User: I want to learn what makes a nanobody a better binder for one particular protein, going through the edits one by one. What is the target, and where does the nanobody sit?
Target sequence: MAIEHIVLLEKKDDATDDQTQAALAGIKSLKEKIPGVLEVKISDNITDRAPYSHGAIITMQDRETLAGYGPHPAHQEVLQLLDPVAANLVVVDIEI
Starting nanobody, the first reference: QVQLQESGGGLVQAGGSLRLSCAVSGSTFLIKAVGWYRQAPGKQREFVASIDKRGSTEYRDSVKGRFTISRDNAKNTVYLQMNSLKPEDTAVYYCNAVVMGFGIDGEDEDYWGQGTQVTVSS

In silico complex, binder last:
């Protein structure tokens, strides 16, 4: 069963476009860097119902992929890129 | 990834007030809750108060009504206002942050500050 790792990003008021673009590129690169990551979809939030600037869906092959995702060096690099960008993250994992 | 620095401790007479501060830095977007614990000499560390991302608060029964936890997101600082202090409130007070884990079981991580001494004299 595949895992959909769902992320909503709320940006800091002072996050720059360059910082934001670097973080988004880092997230997109996870497909190529973390075994078992099958797809990375990330884009702008097109509505203003909530204070999230971006939504991401990261499709993972299985629960073992999810277990390895957090500690993986590529994911840790993304968290560092998010430091100047993210005010908040909401994360939900579902199995389909 | 998260650093915590307490301040505001000191010596105060019973009935007095103190305000503790916890400055939070690092990957603050991963923090689920910030709280205060205390440890008196010869005793185990005990929970005092916490505040989560949504602003929901929780207190140890013995401090409820006397202590108030609050947060200033602009300053990344959590406060503990301590009123009507008693000698039994004497302890080292520690700031704690619960930080989001990314494992399958969702195990969070605890981060701790160095502590600040509160001494309440009779």
């Amino acid at each position: 069963m595949a895992i959909e790792h769902i992320v909503l990003l709320e940006k800091k008021d002072d996050a720059t476009d360059d910082q934001t673009q670097a973080a988004l590129a880092g997230i997109k690169s996870l497909k190529e860097k973390i075994p078992g990551v099958l797809e990375v979809k990330i884009s702008d939030n097109i509505t203003d119902r909530a204070p999230y600037s971006h939504g991401a869906i990261i499709t993972m092959q299985d629960r073992e992929t999810l277990a390895g995702y957090g500690p993986h060096p590529a994911h840790q690099e993304v968290l560092q890129l998010l430091d100047p960008v993210a005010a908040n993250l909401v994360v939900v994992d579902i199995e389909i | 990834q998260v650093q915590l620095q307490e301040s505001g401790g000191g010596l105060v007479q019973a009935g007095g007030s103190l305000r503790l501060s916890c400055a939070v830095s690092g990957s603050t977007f991963l923090i689920k809750a910030v709280g205060w614990y205390r440890q008196a000499p010869g005793k185990q560390r005990e929970f005092v108060a916490s505040i989560d991302k949504r602003g929901s608060t929780e207190y140890r029964d013995s401090v409820k009504g006397r202590f108030t936890i609050s947060r200033d997101n602009a300053k990344n600082t959590v406060y503990l206002q301590m009123n009507s202090l008693k000698p039994e409130d004497t302890a080292v007070y520690y700031c704690n942050a619960v930080v989001m884990g990314f494992g399958i079981d969702g195990e969070d991580e605890d981060y701790w500050g160095q502590g600040t001494q509160v001494t309440v004299s009779s």

Model: The target is a stress-response A/B barrel domain-containing protein from Alphaproteobacteria, and the sequence may be only one domain of it. The site combines helix residues such as E64, G70, H75, L79 and D83 with strand residues H5, N88, L89 and V91, plus A86 in a loop. It is largely greasy, with charged and polar groups around it.

The nanobody reaches it with all three of its binding loops, numbered here straight along the chain. In CDR1, S27 hydrogen-bonds with the target's D83, while F29 packs against L79, L82, D83, A86 and L89. In CDR2, K53 hydrogen-bonds with N88. In CDR3, M100 lies on V91, F102 on H75 and L79, and I104 on R63 and L66. All of this, structures and outcomes alike, is predicted by a computer model, and no experiment has checked it.

User: Start with a double mutant, S27→L in CDR1 plus I104→G in CDR3. How does it do?

Model: S27→L plus I104→G is predicted to strengthen binding, so this mutant becomes the reference. L27 gives up the serine's hydrogen bond to D83 but packs on L79, Q80 and D83. G104 keeps only a slight touch on L66 and A67, and the binder's K53 now also packs on N88. The larger, greasier side chain at 27 may help, but the two swaps are not separated here.

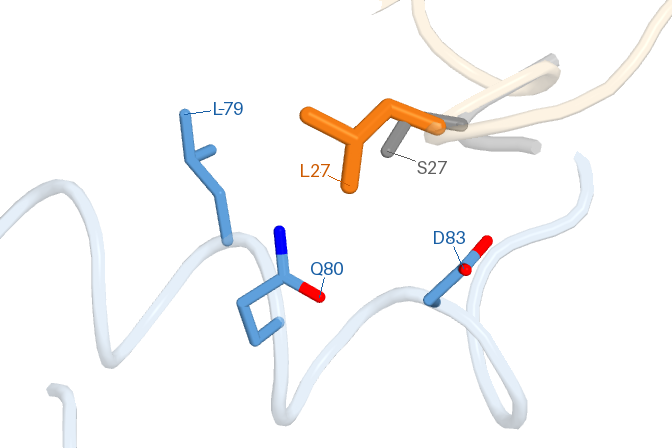
Close-up of S27→L, with the old side chain in gray, the new one in orange and the target's L79, Q80 and D83 in blue. In every panel, a dashed line is a polar contact in that particular model; the text counts only contacts that most of the models share.

User: Next, F29→I in CDR1 plus K53→Y in CDR2?

Model: Computed binding goes down by a large margin for F29→I plus K53→Y, and the reference stays. I29 still packs on L82, D83, A86 and L89 but loses L79. Y53 still leans on N88 but no longer hydrogen-bonds with it. Isoleucine is smaller than phenylalanine and lacks its ring, which may cost contact, though either swap could be responsible.

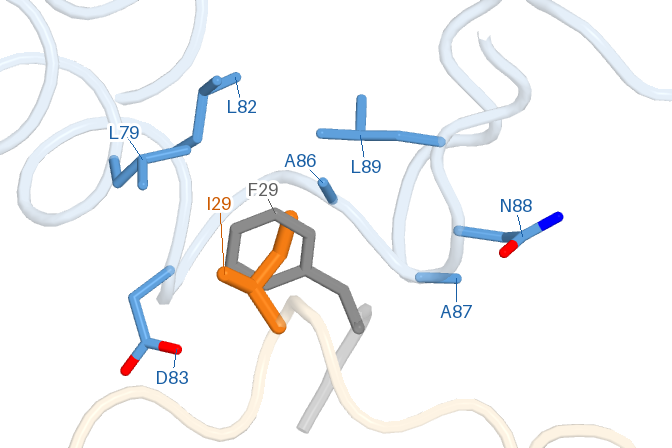
Close-up of F29→I beside the target's L79, L82, D83, A86 and L89.

User: And L27→Y plus K53→N?

Model: L27→Y plus K53→N is expected to be a much weaker binder, so the reference is unchanged. Before the swaps, L27 packs on L79, Q80 and D83, and K53 both packs on and hydrogen-bonds with N88. For the mutant, the model cannot settle on a reliable placement, so there are no new contacts to interpret. Nor can the loss be assigned to one swap.

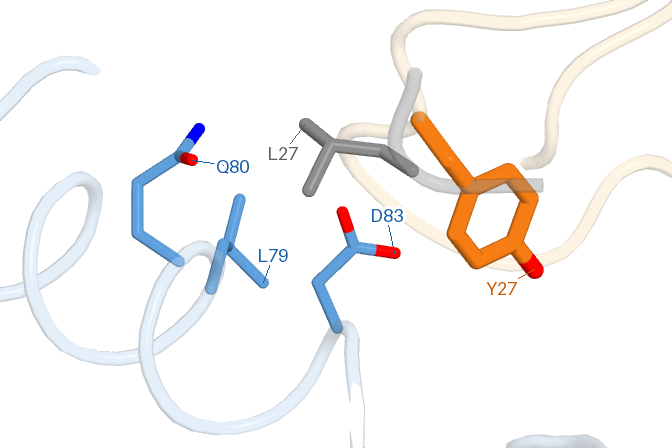
Close-up of L27→Y, with the mutant laid onto the reference's pose, near the target's L79, Q80 and D83.

User: What about T28→Y in CDR1 plus K53→Q?

Model: The predicted effect of T28→Y plus K53→Q is strongly negative, and the reference carries on. Residue 28 only grazes D83, whether it is threonine or tyrosine. Q53 keeps the hydrogen bond to N88 but loses the packing there. Glutamine is shorter than lysine and uncharged, which may matter, but such a modest change in contacts does not fully explain so large a drop.

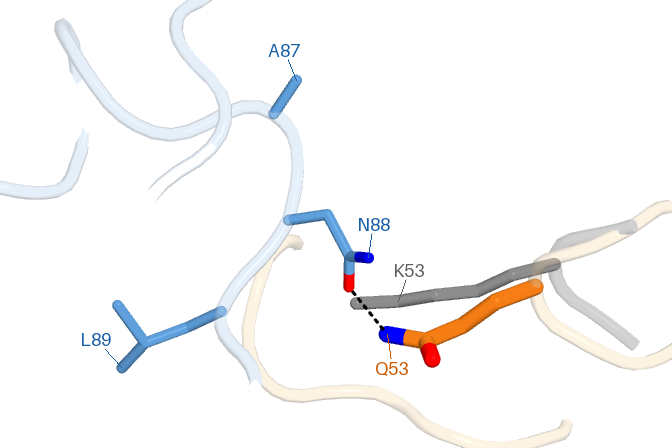
Close-up of K53→Q near the target's A87, N88 and L89.

User: Now F29→R plus K53→Q.

Model: This one, F29→R plus K53→Q, is also predicted to weaken binding greatly, and it is set aside. In the reference, F29 covers L79, L82, D83, A86 and L89, a mostly greasy patch. The mutant has no dependable predicted pose. A charged arginine is probably a poor replacement for an aromatic ring there, although K53→Q changes at the same time.

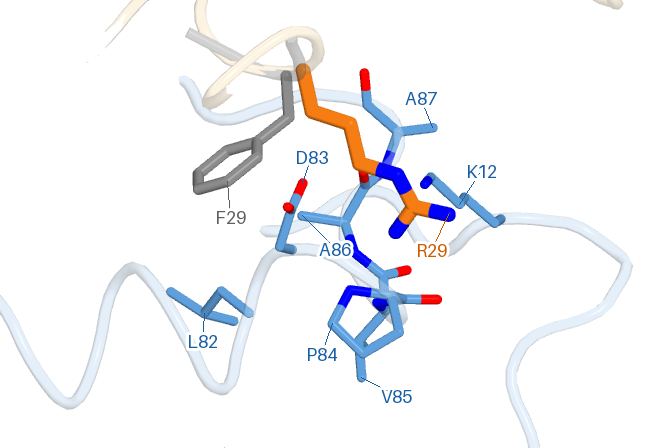
Close-up of F29→R, with the mutant laid onto the reference's pose, near the target's L82, D83, A86 and A87.

User: Take a single swap, L30→R, still in CDR1.

Model: Computed binding goes down for L30→R, a clear loss, so the reference keeps leucine. L30 packs on the target's L79, whereas R30 finds no stable partner. The likely reason is that a charged side chain cannot replace a greasy one against leucine.

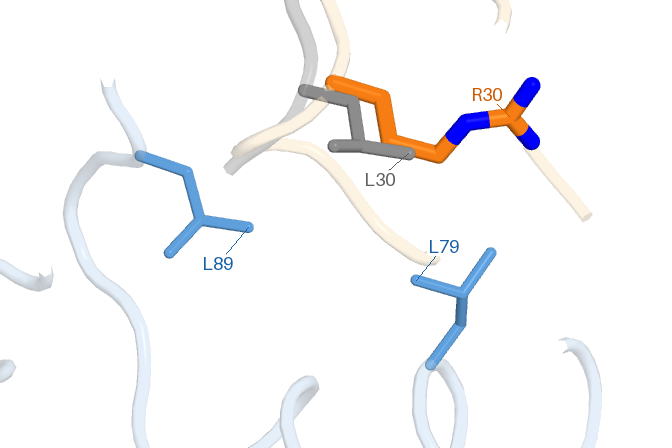
Close-up of L30→R near the target's L79 and L89.

User: How about F29→K plus G104→S?

Model: F29→K plus G104→S is expected to be a far weaker binder, and the reference holds. The mutant's placement is too uncertain to read contacts from. What is at stake is F29's broad packing from L79 to L89, against G104's faint touch on L66 and A67. Lysine's charge suits that greasy patch poorly, so F29→K is the likelier problem, but the pair does not prove it.

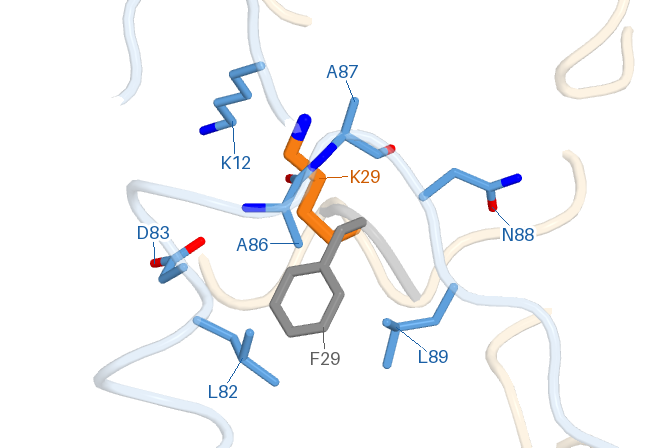
Close-up of F29→K, with the mutant laid onto the reference's pose, near the target's L82, D83, A86 and L89.

User: And F29→S plus F102→E, which touches both CDR1 and CDR3?

Model: The predicted effect is strongly negative for F29→S plus F102→E, and neither swap is kept. In the reference, F29 packs on its usual patch and F102 on H5, H75 and L79. Both aromatic rings go at once, one for a small polar group and one for an acid. That plausibly strips away much of the packing, and the model finds no trustworthy pose.

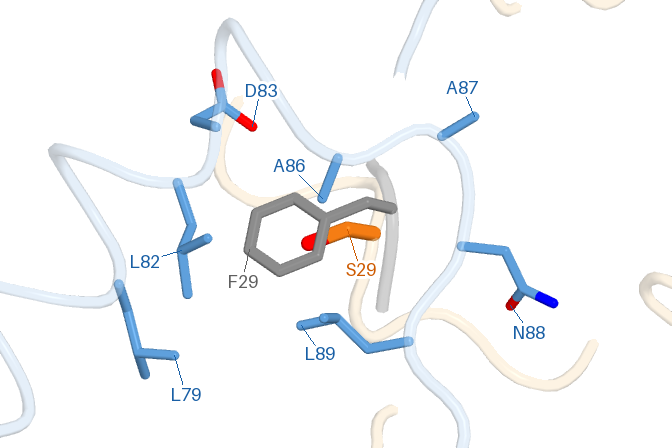
Close-up of F29→S near the target's L79, L82, D83, A86 and L89.

User: Try G104→E alone.

Model: G104→E leaves computed binding about where it was, so the reference keeps glycine. G104 barely brushes L66 and A67, while E104 packs on A67. That contact is small, which may be why it makes no visible difference.

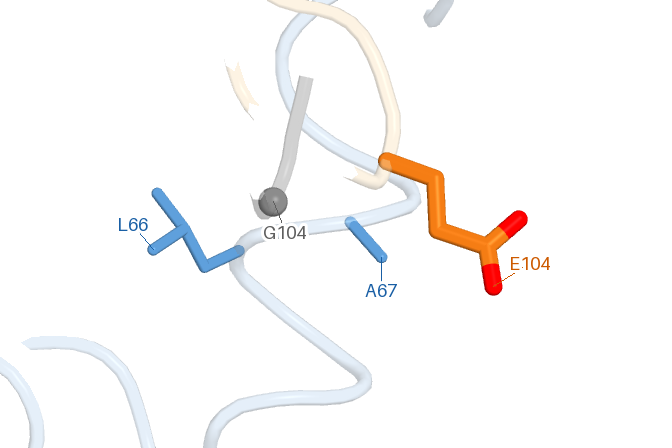
Close-up of G104→E near the target's L66 and A67.

User: What does K53→R plus M100→E do?

Model: K53→R plus M100→E is predicted to weaken binding, and the reference stays. The listed contacts hardly change: R53 still packs on and hydrogen-bonds with N88, and E100 still lies on V91. One plausible cost is an acidic group against greasy V91, but the pair cannot show which swap does the harm.

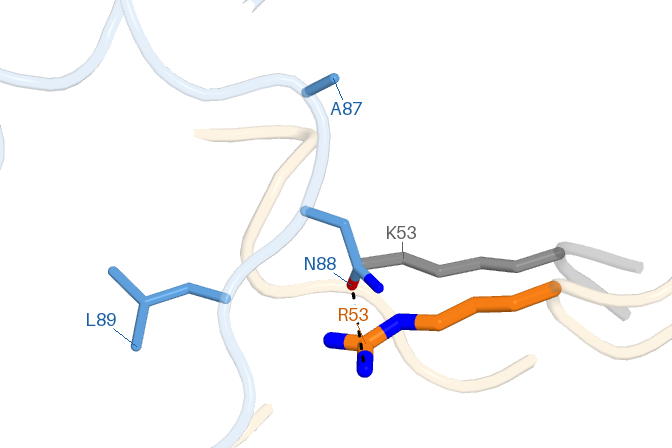
Close-up of K53→R near the target's A87, N88 and L89.

User: Back to position 104 with G104→R.

Model: G104→R is predicted to strengthen binding, and this mutant is the new reference. Where glycine hardly reaches the target, R104 forms a salt bridge with E64 and packs on A67. F102 also picks up packing on G70. The gain fits opposite charges meeting: arginine is positive and E64 negative, whereas the glutamate tried earlier offers no such pairing.

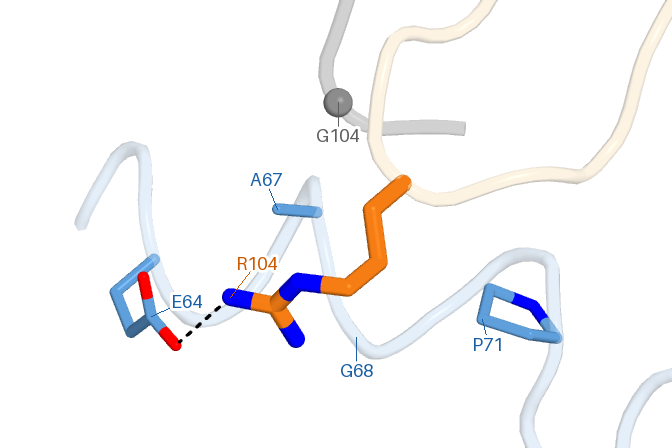
Close-up of G104→R, with the old binder laid onto the new pose, near the target's E64, A67, G68 and P71.

User: Then G26→L plus L30→V, both in CDR1?

Model: Computed binding goes down sharply with G26→L plus L30→V, so both positions revert to the reference. L26 touches D83 as lightly as G26 does. L30 makes only a light contact with L79 in this reference, and the smaller V30 loses even that. These minor differences do not account for the size of the drop.

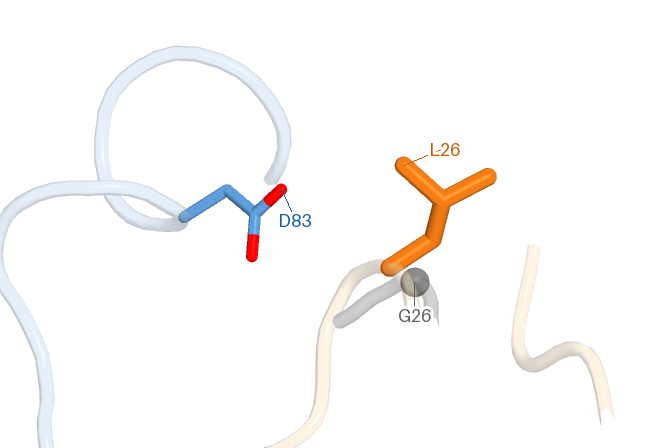
Close-up of G26→L near the target's D83.

User: What about L27→S plus F102→Y?

Model: L27→S plus F102→Y is expected to be a much weaker binder, and the reference is kept. On paper it gains polar contacts: Y102 hydrogen-bonds with H5 while still packing on G70, H75 and L79, and K53 hydrogen-bonds with the backbone of L89. S27, however, keeps only a hydrogen bond to D83 and loses L27's packing on L79, Q80 and D83. That lost packing may outweigh the gains, though the swaps are tested together.

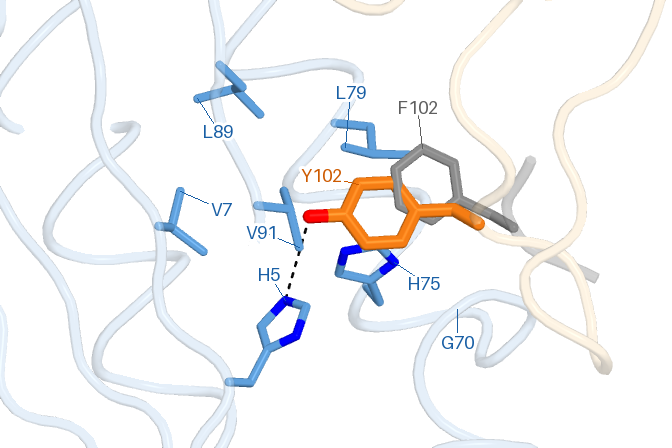
Close-up of F102→Y near the target's H5, G70, H75 and L79.

User: And G26→F plus F102→W?

Model: The predicted effect of G26→F plus F102→W is positive, and the mutant takes over as the reference. F26 still only skims D83. W102 keeps F102's packing on G70, H75 and L79 and adds H5, Y69 and V91. Tryptophan's larger aromatic surface is a reasonable explanation, but F26 arrives with it and its share is unknown.

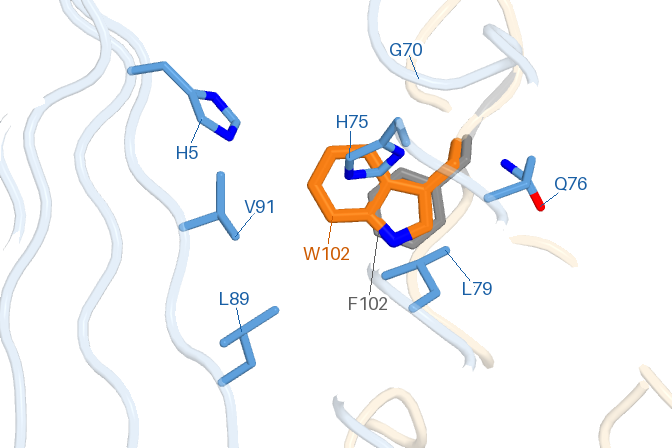
Close-up of F102→W near the target's H5, G70, H75, L79 and V91.

User: Now M100→E by itself, in this new reference.

Model: M100→E is predicted to weaken binding by a wide margin, so methionine stays. M100 packs on V91, and E100 has no lasting contact. Other packing goes too: F29 on A87, K53 on N88 and R104 on A67. A charged acid in place of a greasy side chain beside valine is the likely trouble.

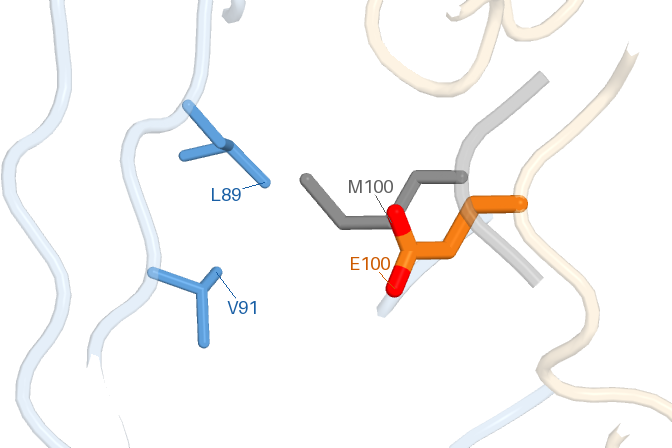
Close-up of M100→E near the target's L89 and V91.

User: L27→T?

Model: Computed binding drops a long way with L27→T, and the reference is unchanged. L27 packs on Q80 and D83, and its backbone hydrogen-bonds with D83. T27 retains the backbone bond but not the packing. The smaller, more polar side chain probably leaves too little surface in contact.

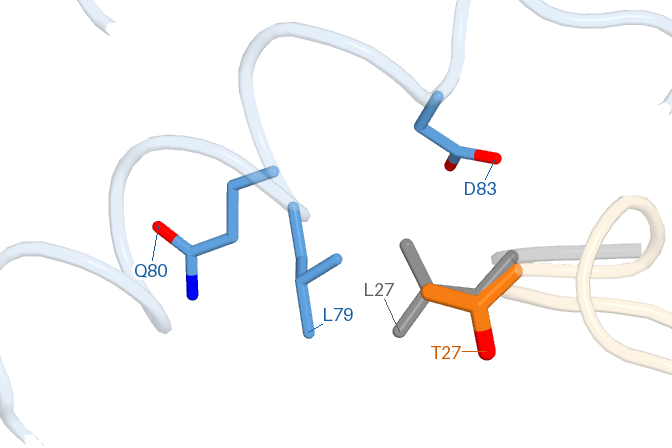
Close-up of L27→T near the target's L79, Q80 and D83.

User: L27→Q, then, which is closer to leucine in size?

Model: L27→Q is expected to be a weaker binder, plainly but less drastically than L27→T, and it is not adopted. Again the backbone bond to D83 survives while the packing on Q80 and D83 goes. Size alone does not seem to be enough; glutamine's polarity is a likely part of the cost.

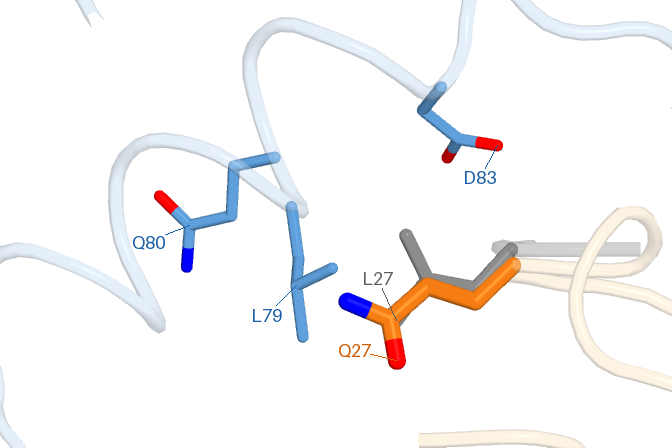
Close-up of L27→Q near the target's L79, Q80 and D83.

User: What happens with W102→Y plus R104→D in CDR3?

Model: W102→Y plus R104→D is predicted to weaken binding severely, and the reference stands. Y102 packs only on G70 and H75, losing H5, Y69, L79 and V91. D104 still packs on A67 but has no salt bridge with E64, and F29 loses A87. Less aromatic surface and an acid facing an acid both look unfavorable, but their shares cannot be separated.

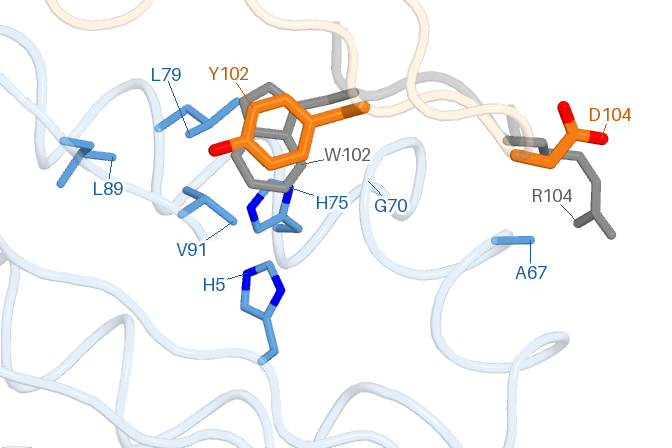
Close-up of W102→Y plus R104→D near the target's H5, A67, G70, H75, L79 and V91.

User: And F29→I on its own?

Model: The predicted effect of F29→I is strongly negative, and phenylalanine stays. F29 in this reference packs on L79, L82, D83, A86, A87, N88 and L89. The isoleucine mutant has no pose the model is sure of. Since isoleucine is greasy too, the inference is that the ring's size and shape matter, not just its greasiness.

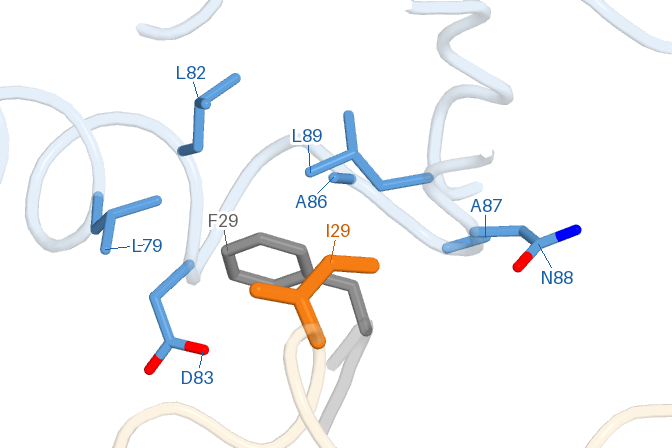
Close-up of F29→I near the target's L79, L82, D83, A86, A87, N88 and L89.

User: So which design comes out on top?

Model: The reference carrying G26→F, S27→L, F102→W and I104→R relative to the start. It is predicted to bind far better than the starting nanobody, with a confidently modelled interface, though whether it really binds is unknown.
Final sequence: QVQLQESGGGLVQAGGSLRLSCAVSFLTFLIKAVGWYRQAPGKQREFVASIDKRGSTEYRDSVKGRFTISRDNAKNTVYLQMNSLKPEDTAVYYCNAVVMGWGRDGEDEDYWGQGTQVTVSS

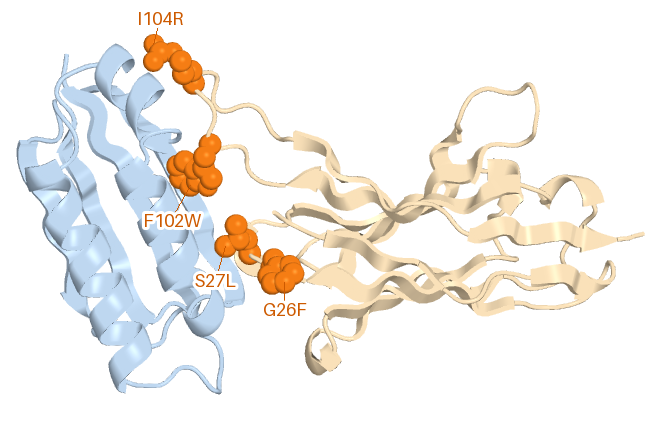
The whole final complex, with the target in pale blue, the binder in pale orange and the side chains that differ from the start as orange spheres.

User: What does this target want from a binder?

Model: The predictions favor a broad aromatic and greasy contact, with charge placed only where the target can answer it. At 29, keep phenylalanine over the patch from L79 to L89: isoleucine fails even alone, and arginine, lysine and serine all fail in pairs. At 27, leucine is favored for its packing near Q80 and D83; threonine and glutamine each do worse alone, even with the backbone bond intact.

At 102, a large aromatic looks best. Tryptophan touches the most, from H5 to V91, though it is only tested alongside other swaps. At 100, keep methionine against V91 and avoid glutamate. At 104, arginine suits E64; glutamate brings no gain over glycine, and aspartate does badly in a pair.

Some advice is less certain. Lysine at 53 is the safe choice beside N88, since every mutant that changes it does worse, but always with a second swap. At 30, leucine is preferred to arginine, while valine is only tested in a pair. At 26, phenylalanine belongs to the best design, but its own contribution is unresolved. Above all, avoid giving up packing on the greasy patches for polar or charged side chains: an extra hydrogen bond does not reliably make up for it in these predictions.